Substitutions in an antibody Fv against a Flavobacterium helix-turn-helix protein

The antibody covers a short stretch of helix and flanking loops on a helix-turn-helix protein from Flavobacterium. This surface mixes positively charged side chains with small and hydrophobic ones. All structures and outcomes described here are computed, and none has been measured.

Target: MTNQQLNVGAILTNYIEAKRIRRAALARKMGILLQSLLSYQKKASLQTDKLWELSHALEHNFFADIANQLPTKYTTTINAQAESQQKIADLELEIEKLKIEKEVLMDIVKAKL

Starting antibody: VH: QVQLVQSGAEVKKPGASVKVSCKASGYTFTDYLIQWVRQAPGQGLEWMGEIQPKNGFTEYTENFKDRVTMTRDTSTSTVYMELSSLRSEDTAVYYCARLEFNLYTYMYLDVWGQGTLVTVSS VL: DIQMTQSPSSLSASVGDRVTITCGASENINIYLNWYQQKPGKAPKLLIYGADNLEDGVPSRFSGSGSGTDFTLTISSLQPEDFATYYCQNDLDSYFTFGQGTKVEIK

Predicted complex (target, then binder):
């Protein structure tokens, strides 16, 4: 993981440019001055309530973008990695079971030919 | 059916104020912005400003910011434009119009009121 | 404020003529320009948005082009119902502005 200084304005700006979002339309959707939105893009930090409003207006989780810059070894209150890994393991076992069942059924079909 | 229905014609004297109403129907009033555009006799269209019915937020052009006030009443789905300190050059048809837009491509006025003639004469 | 200048201010044409109206912006507005049609005593009606996108229900003889500062509305074969005044409008940022209008009259 990189050891970068957090820059929320750059995260916001990169998303706006990548998605080709019209800033004038976003400001209207949020009910703020366009100049205020432009200023958010230039700031390294924003209040969390402003980032919350941006995330809802764009239907994009900017908090995850920030969180993903942290080392993966850091703990979380909800261990989503372990839950996902367990789900993947369970699904891989079910796939293997279904493959064996398919092979048995294919053998039965071939025997009847 | 989406409609904007405006109040009737007004005759005013210089120095007075006028308040034009614009009642919205056929859509969710708070989901769209309303803009005001006026047109003096034989002249072009002049953009005055806009209001967000959801929160009451307004923006006005420099020419009008000192004399115009836009308000709304969400319980009646109605916006109002009040112009004060009227002059003879304020004689015009005043239109309300709904702003349609998305985050990416377009912003335009898709539904217009029928217009309200305001005449300012001595 | 962005100034929108239409040319010509008026024109006379016959049914069937190809009509071209231009709109110049005082600064780069990308493609953020709309065209409206207005008939006497009526509210304006949207024809084209985003410089070249035809609104639903508008006849295909209308087309738009341009970007940056120079924009064009074209009527390929003028019809009797097309005699009206046409306005361009920038929708770039906080303040919209209209061109002064182009009146299309019967020759």
């Amino acid at each position: 993981m990189t050891n970068q200084q957090l820059n929320v304005g750059a995260i916001l700006t990169n998303y706006i440019e990548a998605k080709r979002i019209r800033r004038a339309a976003l400001a209207r959707k949020m009910g703020i001055l366009l100049q205020s939105l432009l200023s958010y893009q230039k700031k390294a930090s924003l209040q969390t309530d402003k980032l919350w409003e941006l995330s809802h207006a764009l239907e994009h989780n900017f908090f995850a973008d920030i969180a993903n810059q942290l080392p993966t070894k850091y703990t979380t209150t909800i261990n989503a990695q372990a839950e996902s890994q367990q789900k993947i393991a369970d699904l891989e076992l079910e796939i293997e079971k279904l493959k064996i069942e398919k092979e048995v059924l294919m053998d039965i079909v071939k025997a009847k030919l | 059916q989406v409609q904007l229905v405006q109040s009737g014609a007004e005759v005013k004297k210089p120095g007075a104020s006028v308040k034009v109403s614009c009642k919205a129907s056929g859509y969710t009033f708070t989901d769209y912005l309303i803009q005001w555009v006026r047109q003096a006799p034989g002249q072009g269209l002049e953009w005055m400003g806009e209001i967000q019915p959801k929160n009451g937020f307004t923006e006005y052009t420099e020419n009008f910011k000192d004399r115009v006030t836009m308000t709304r009443d969400t319980s009646t789905s109605t916006v109002y434009m009040e112009l004060s300190s009227l002059r003879s050059e304020d004689t015009a048809v005043y239109y309300c119009a709904r702003l349609e837009f998305n985050l990416y491509t377009y912003m335009y006025l898709d539904v217009w009121g029928q217009g309200t003639l305001v005449t300012v004469s001595s | 404020d962005i100034q929108m200048t239409q040319s010509p201010s008026s024109l006379s044409a016959s049914v069937g003529d190809r009509v071209t109206i231009t709109c110049g912006a005082s600064e780069n507005i990308n493609i953020y320009l709309n065209w409206y049609q207005q008939k006497p005593g009526k509210a304006p009606k949207l024809l084209i948005y985003g410089a070249d996108n035809l609104e639903d229900g508008v006849p295909s003889r209308f087309s738009g082009s341009g970007s940056g500062t120079d924009f064009t509305l074209t009527i390929s074969s003028l019809q009797p119902e097309d005699f009206a005044t046409y306005y361009c409008q920038n929708d770039l940022d906080s303040y919209f502005t209209f061109g002064q209008g182009t009146k299309v009259e019967i020759k």

Numbering runs sequentially along each chain, without a standard antibody scheme. Antibody residues are marked VH or VL, and unmarked residues belong to the target.

At the start, Arg28 lies among VH Leu33, VH Phe101, VH Met107 and VL Phe96 and forms a salt bridge with VH Glu50. Arg22 rests against VL Tyr32 and pairs with VL Asp91. Each variant is built on the current lead, initially this starting antibody, and compared with it.

The first variant combines VH Tyr104 to Asp with VL Phe96 to Tyr, replacing rings that lie against Ile21 and Arg28, respectively. The prediction is far worse than for the lead. No reliable bound structure emerges, so the new contacts are unknown. Aspartate is a poor partner for isoleucine, and the added hydroxyl might crowd Arg28, but either could be responsible.

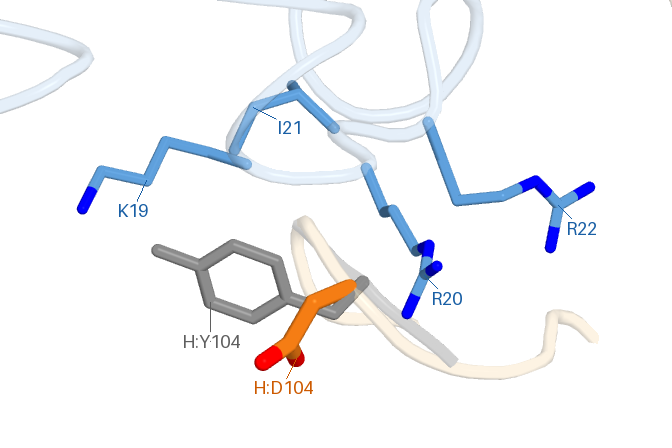
VH Tyr104 to Asp beside Lys19, Arg20, Ile21 and Arg22, with the old side chain gray, the new one orange and target residues blue. These views use one predicted model apiece and draw its polar contacts as dashes; the description keeps to bonds found in a majority of the models.

Next come VH Thr105 to Arg and VL Ser94 to Gly. The original residues hydrogen-bond through their backbones to Arg22 and Arg28, respectively. Judged against the lead, the pair confers diminished predicted binding. Both bonds survive, but VL Phe96 loses its contact with Arg28. Glycine may loosen CDR-L3, or the new arginine may repel Arg22.

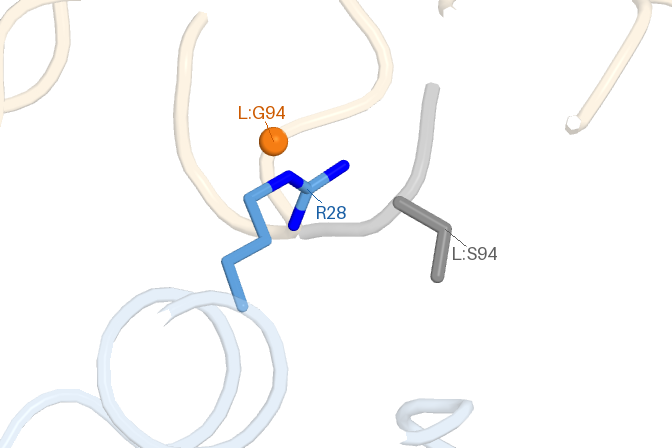
VL Ser94 to Gly near Arg28, with the earlier antibody overlaid on the new pose.

VH Gln52 to Asn shortens a CDR-H2 side chain that hydrogen-bonds to the backbone of Arg28. It produces tighter predicted binding and becomes the current lead. Asparagine keeps the bond, and VH Asn55 gains one to the backbone of Gly31. The shorter amide plausibly lets the loop settle closer to the target.

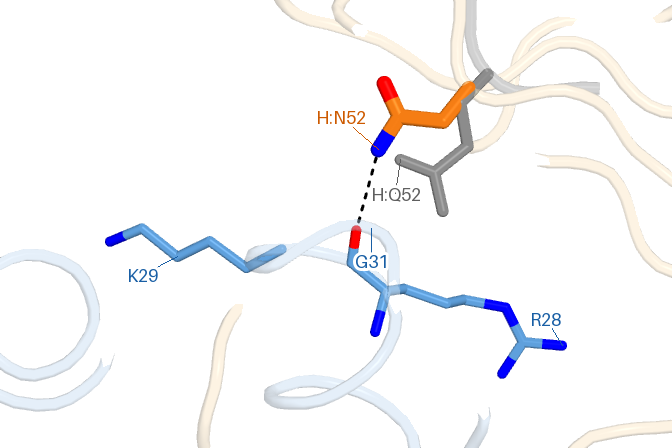
VH Gln52 to Asn with Arg28, Lys29 and Gly31.

VH Asn102 to Arg changes a CDR-H3 residue that only grazes Ala25. Modelled engagement of the target wanes sharply, and the complex can no longer be placed with confidence. So slight a contact does not explain the loss. Asparagine may help shape the loop, and extra positive charge may be unwelcome near this basic surface.

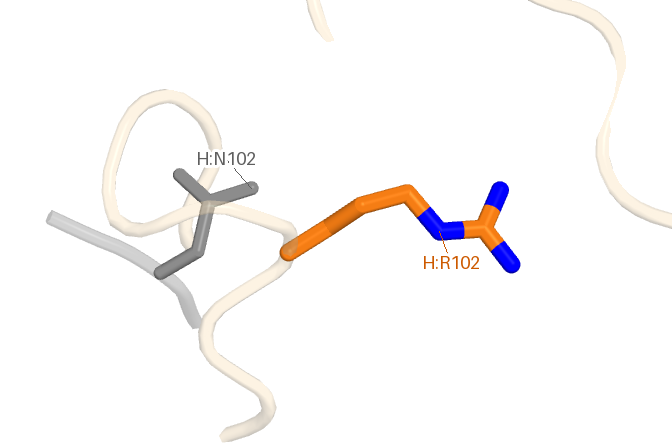
VH Asn102 to Arg, with the variant overlaid on the earlier pose and no target residue near enough to show.

VH Asn52 to Leu replaces the amide bonded to the Arg28 backbone, while VH Lys54 to Ser changes a residue with no lasting target contact. The predicted effect on binding is about neutral, and the lead stays. Leucine merely brushes Arg28 through Gly31, serine makes no steady contact, and the bond from VH Asn55 to Gly31 disappears. Either these hydrogen bonds are dispensable, or something such as removing the lysine's charge offsets their loss.

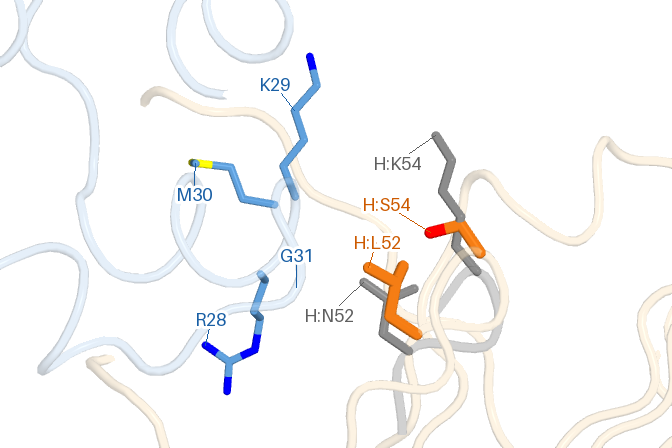
VH Asn52 to Leu and VH Lys54 to Ser with Arg28, Lys29, Met30 and Gly31.

VH Thr105 to Arg returns, now with VL Asp91 to Leu. Both original residues bond to Arg22 through their backbones, and the aspartate adds a salt bridge. Were the lead to take on this pair, the expected result would be a large loss of binding. Leucine keeps the backbone bond but cannot form the bridge, and the new arginine hardly reaches Arg22. VL Asp93 gains contact with Leu34, but VH Phe101 and VH Met107 leave Arg28, and VH Asn55 releases Gly31. Removing a negative charge while adding a positive one probably makes the site inhospitable to Arg22.

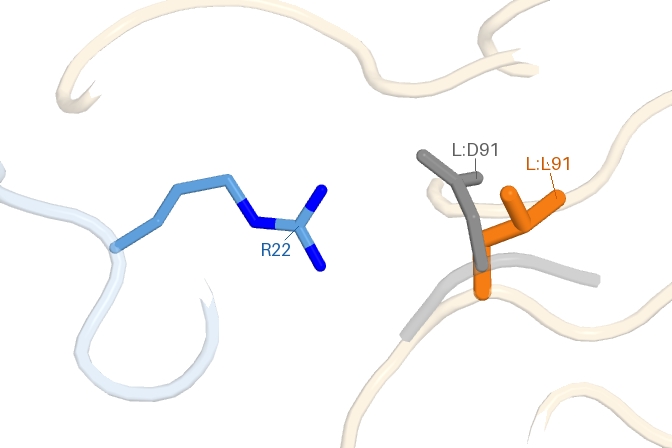
VL Asp91 to Leu beside Arg22.

VH Phe57 to Trp enlarges a ring lying on Gly31, Ile32 and Leu33. It comes with VH Phe101 to Ala, which removes a ring spanning Ala25, Arg28 and Lys29. The variant is predicted to be much worse than the lead and yields no dependable pose. Alanine likely leaves a gap, and tryptophan may be too bulky, though their effects cannot be separated.

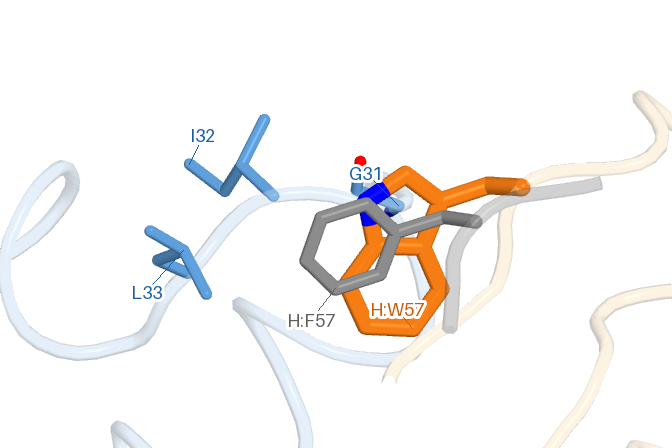
VH Phe57 to Trp with Gly31, Ile32 and Leu33.

VH Met107 to Phe is paired with VH Tyr108 to Gly. The methionine nestles against Ala24, Ala25 and Arg28, whereas the tyrosine has no persistent target contact. Against the lead, they confer diminished predicted binding. Neither new residue holds the target, and other contacts shift: VH Leu103 trades Ala25 for Ile21, VH Tyr106 engages Arg22 and the Ala25 backbone, VH Phe101 loses Lys29, and VH Asn55 loses Gly31. A rigid ring may fit less well than flexible methionine, or glycine may deprive CDR-H3 of support.

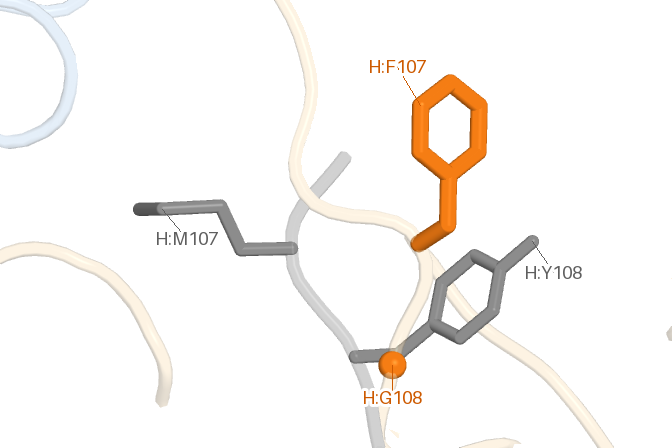
VH Met107 to Phe and VH Tyr108 to Gly, with the earlier antibody overlaid on the new pose and no target residue within drawing range.

VH Tyr106 to Leu and VL Phe96 to Ile exchange aromatic residues for aliphatic ones. The tyrosine only skims Arg22, while the phenylalanine lies against Arg28. Together they produce much looser predicted binding, with no trustworthy bound structure. An aromatic face suits arginine's flat, charged end, so losing one is a plausible cause, although the tyrosine could also be bracing its loop.

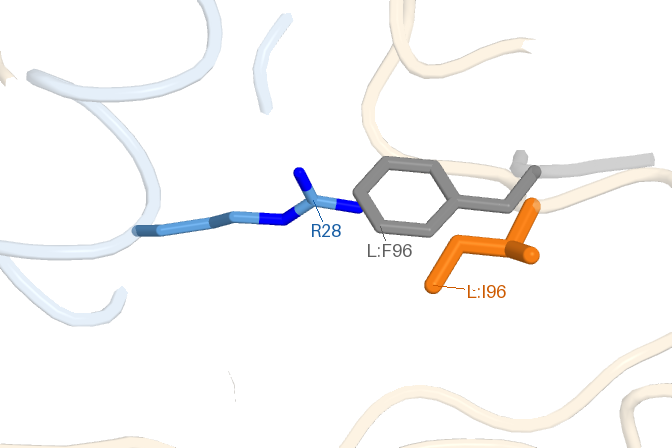
VL Phe96 to Ile beside Arg28.

VH Phe101 to Leu alters the ring over Ala25, Arg28 and Lys29, and VL Leu92 to Ile alters a residue whose backbone bonds to Arg22. Modelled engagement persists essentially unchanged, and the lead is kept. The new leucine covers Ala25 and Arg28 but not Lys29, and isoleucine retains the backbone bond. VH Asn52 gains contact with Gly31 as VH Met107 loses Arg28. A sizeable hydrophobic side chain apparently suffices at VH position 101, at least in this pairing.

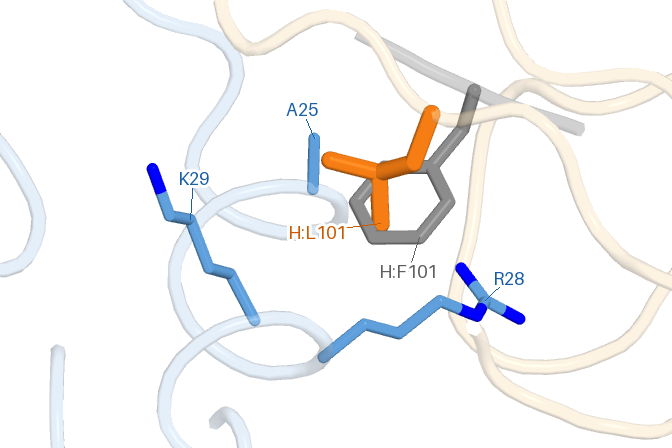
VH Phe101 to Leu with Ala25, Arg28 and Lys29.

VH Phe101 to Ile changes the same ring, this time alongside VL Asp91 to Tyr, which replaces the salt-bridge partner of Arg22. The predicted effect on binding is a large reduction. Isoleucine reaches Ala25 and Arg28, as leucine does, but tyrosine scarcely meets Arg22, and VH Thr105 loses its bond to that residue. This points toward the missing aspartate, without clearing the isoleucine.

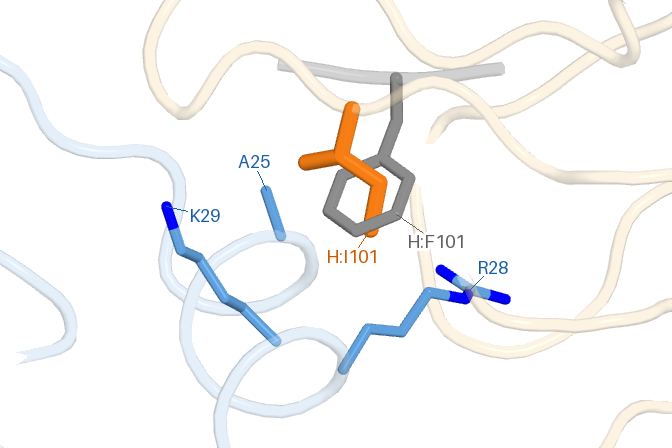
VH Phe101 to Ile with Ala25, Arg28 and Lys29.

VH Asn102 to Pro revisits the residue that lightly touches Ala25. Were the lead to adopt it, a large loss of binding would be expected. Proline makes no stable target contact. VH Tyr104 takes over the backbone bond to Arg22 from VH Leu103 and meets Ala25 and Leu26, while VH Phe101 leaves Ala25 and Arg28. Together with the arginine result, this suggests that asparagine helps set the shape of CDR-H3.

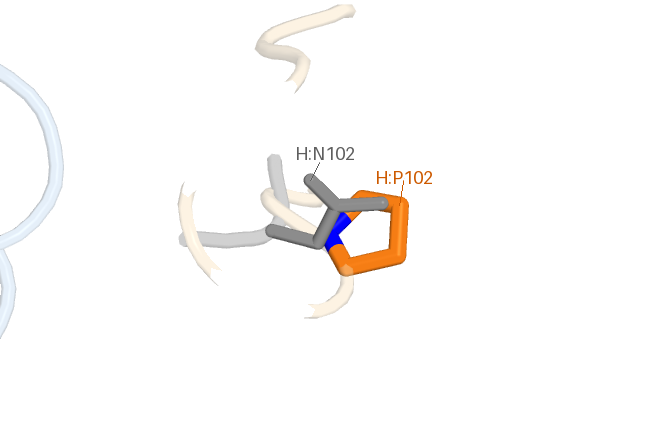
VH Asn102 to Pro, with no target residue close enough to appear.

VH Tyr104 to Phe removes just the hydroxyl from the ring against Ile21. The prediction is worse than for the lead. Phenylalanine still touches Ile21, but VH Phe101 loses Arg28. The hydroxyl may help position the loop, although the contacts do not reveal how.

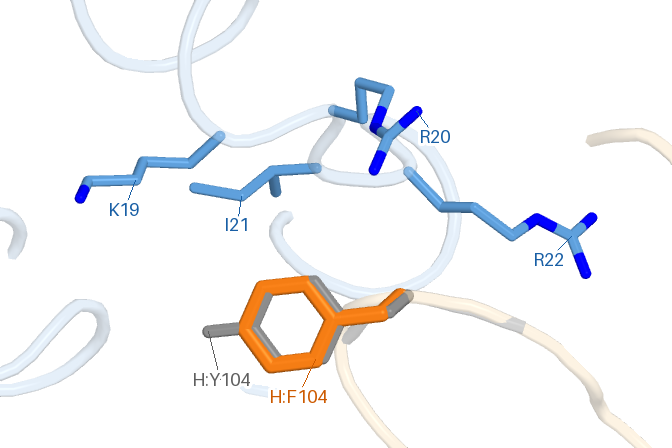
VH Tyr104 to Phe with Lys19, Arg20, Ile21 and Arg22.

VL Asp93 to Ser and VL Ser94 to Glu change neighbors whose backbones both hydrogen-bond to Arg28. Judged against the lead, they confer improved predicted binding and are carried forward. Both bonds remain and no new contact appears, so the contacts leave the gain unexplained. Moving the negative charge along by one position, onto a longer side chain, may better complement Arg28.

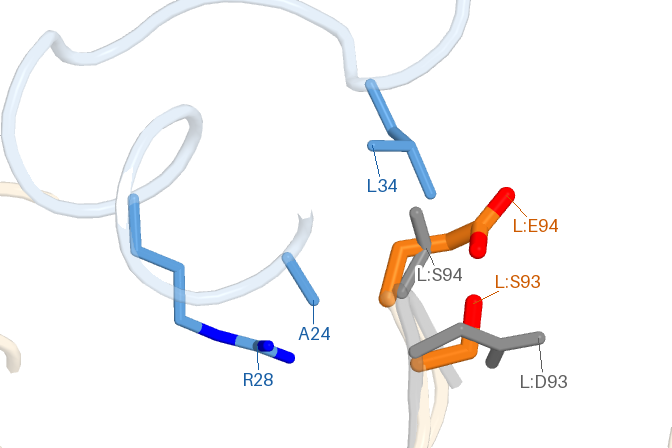
VL Asp93 to Ser and VL Ser94 to Glu with Ala24, Arg28 and Leu34.

This last variant is the best overall. It carries VH Gln52 to Asn, VL Asp93 to Ser and VL Ser94 to Glu, has a confidently modelled interface, and is predicted to bind better than the starting antibody.

Final antibody: VH: QVQLVQSGAEVKKPGASVKVSCKASGYTFTDYLIQWVRQAPGQGLEWMGEINPKNGFTEYTENFKDRVTMTRDTSTSTVYMELSSLRSEDTAVYYCARLEFNLYTYMYLDVWGQGTLVTVSS VL: DIQMTQSPSSLSASVGDRVTITCGASENINIYLNWYQQKPGKAPKLLIYGADNLEDGVPSRFSGSGSGTDFTLTISSLQPEDFATYYCQNDLSEYFTFGQGTKVEIK

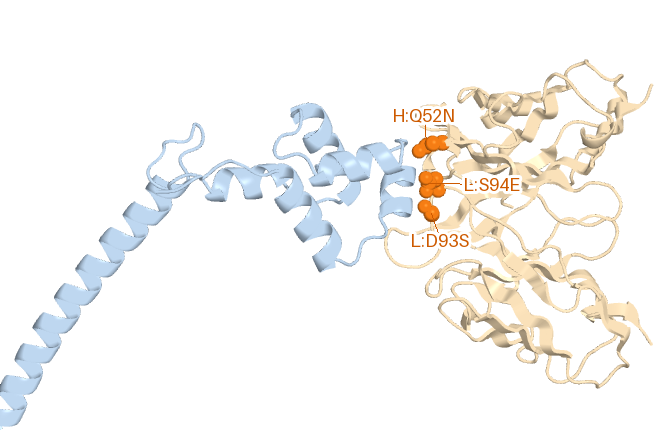
The final complex, with the target pale blue, the antibody pale orange and side chains that differ from the start as orange spheres.

The predictions favor an antibody that gives both target arginines an acidic partner, an aromatic neighbor and backbone hydrogen bonds. For Arg28, that means VH Glu50, VL Phe96 and the backbone of VL Ser93 and VL Glu94. For Arg22, it means VL Asp91, VL Tyr32 and nearby backbone from both chains. Hydrophobic cover completes the site: phenylalanine or leucine at VH position 101, VH Leu103 and VH Met107 around Ala25, and VH Phe57 over Ile32 and Leu33.

Single substitutions give the clearest guidance, favoring asparagine over glutamine at VH position 52, asparagine at VH position 102 and tyrosine at VH position 104. With less certainty, the paired ones argue against removing VL Asp91, adding positive charge near Arg22, replacing VL Phe96, cutting VH Phe101 down to alanine, or introducing glycine into either CDR3 loop.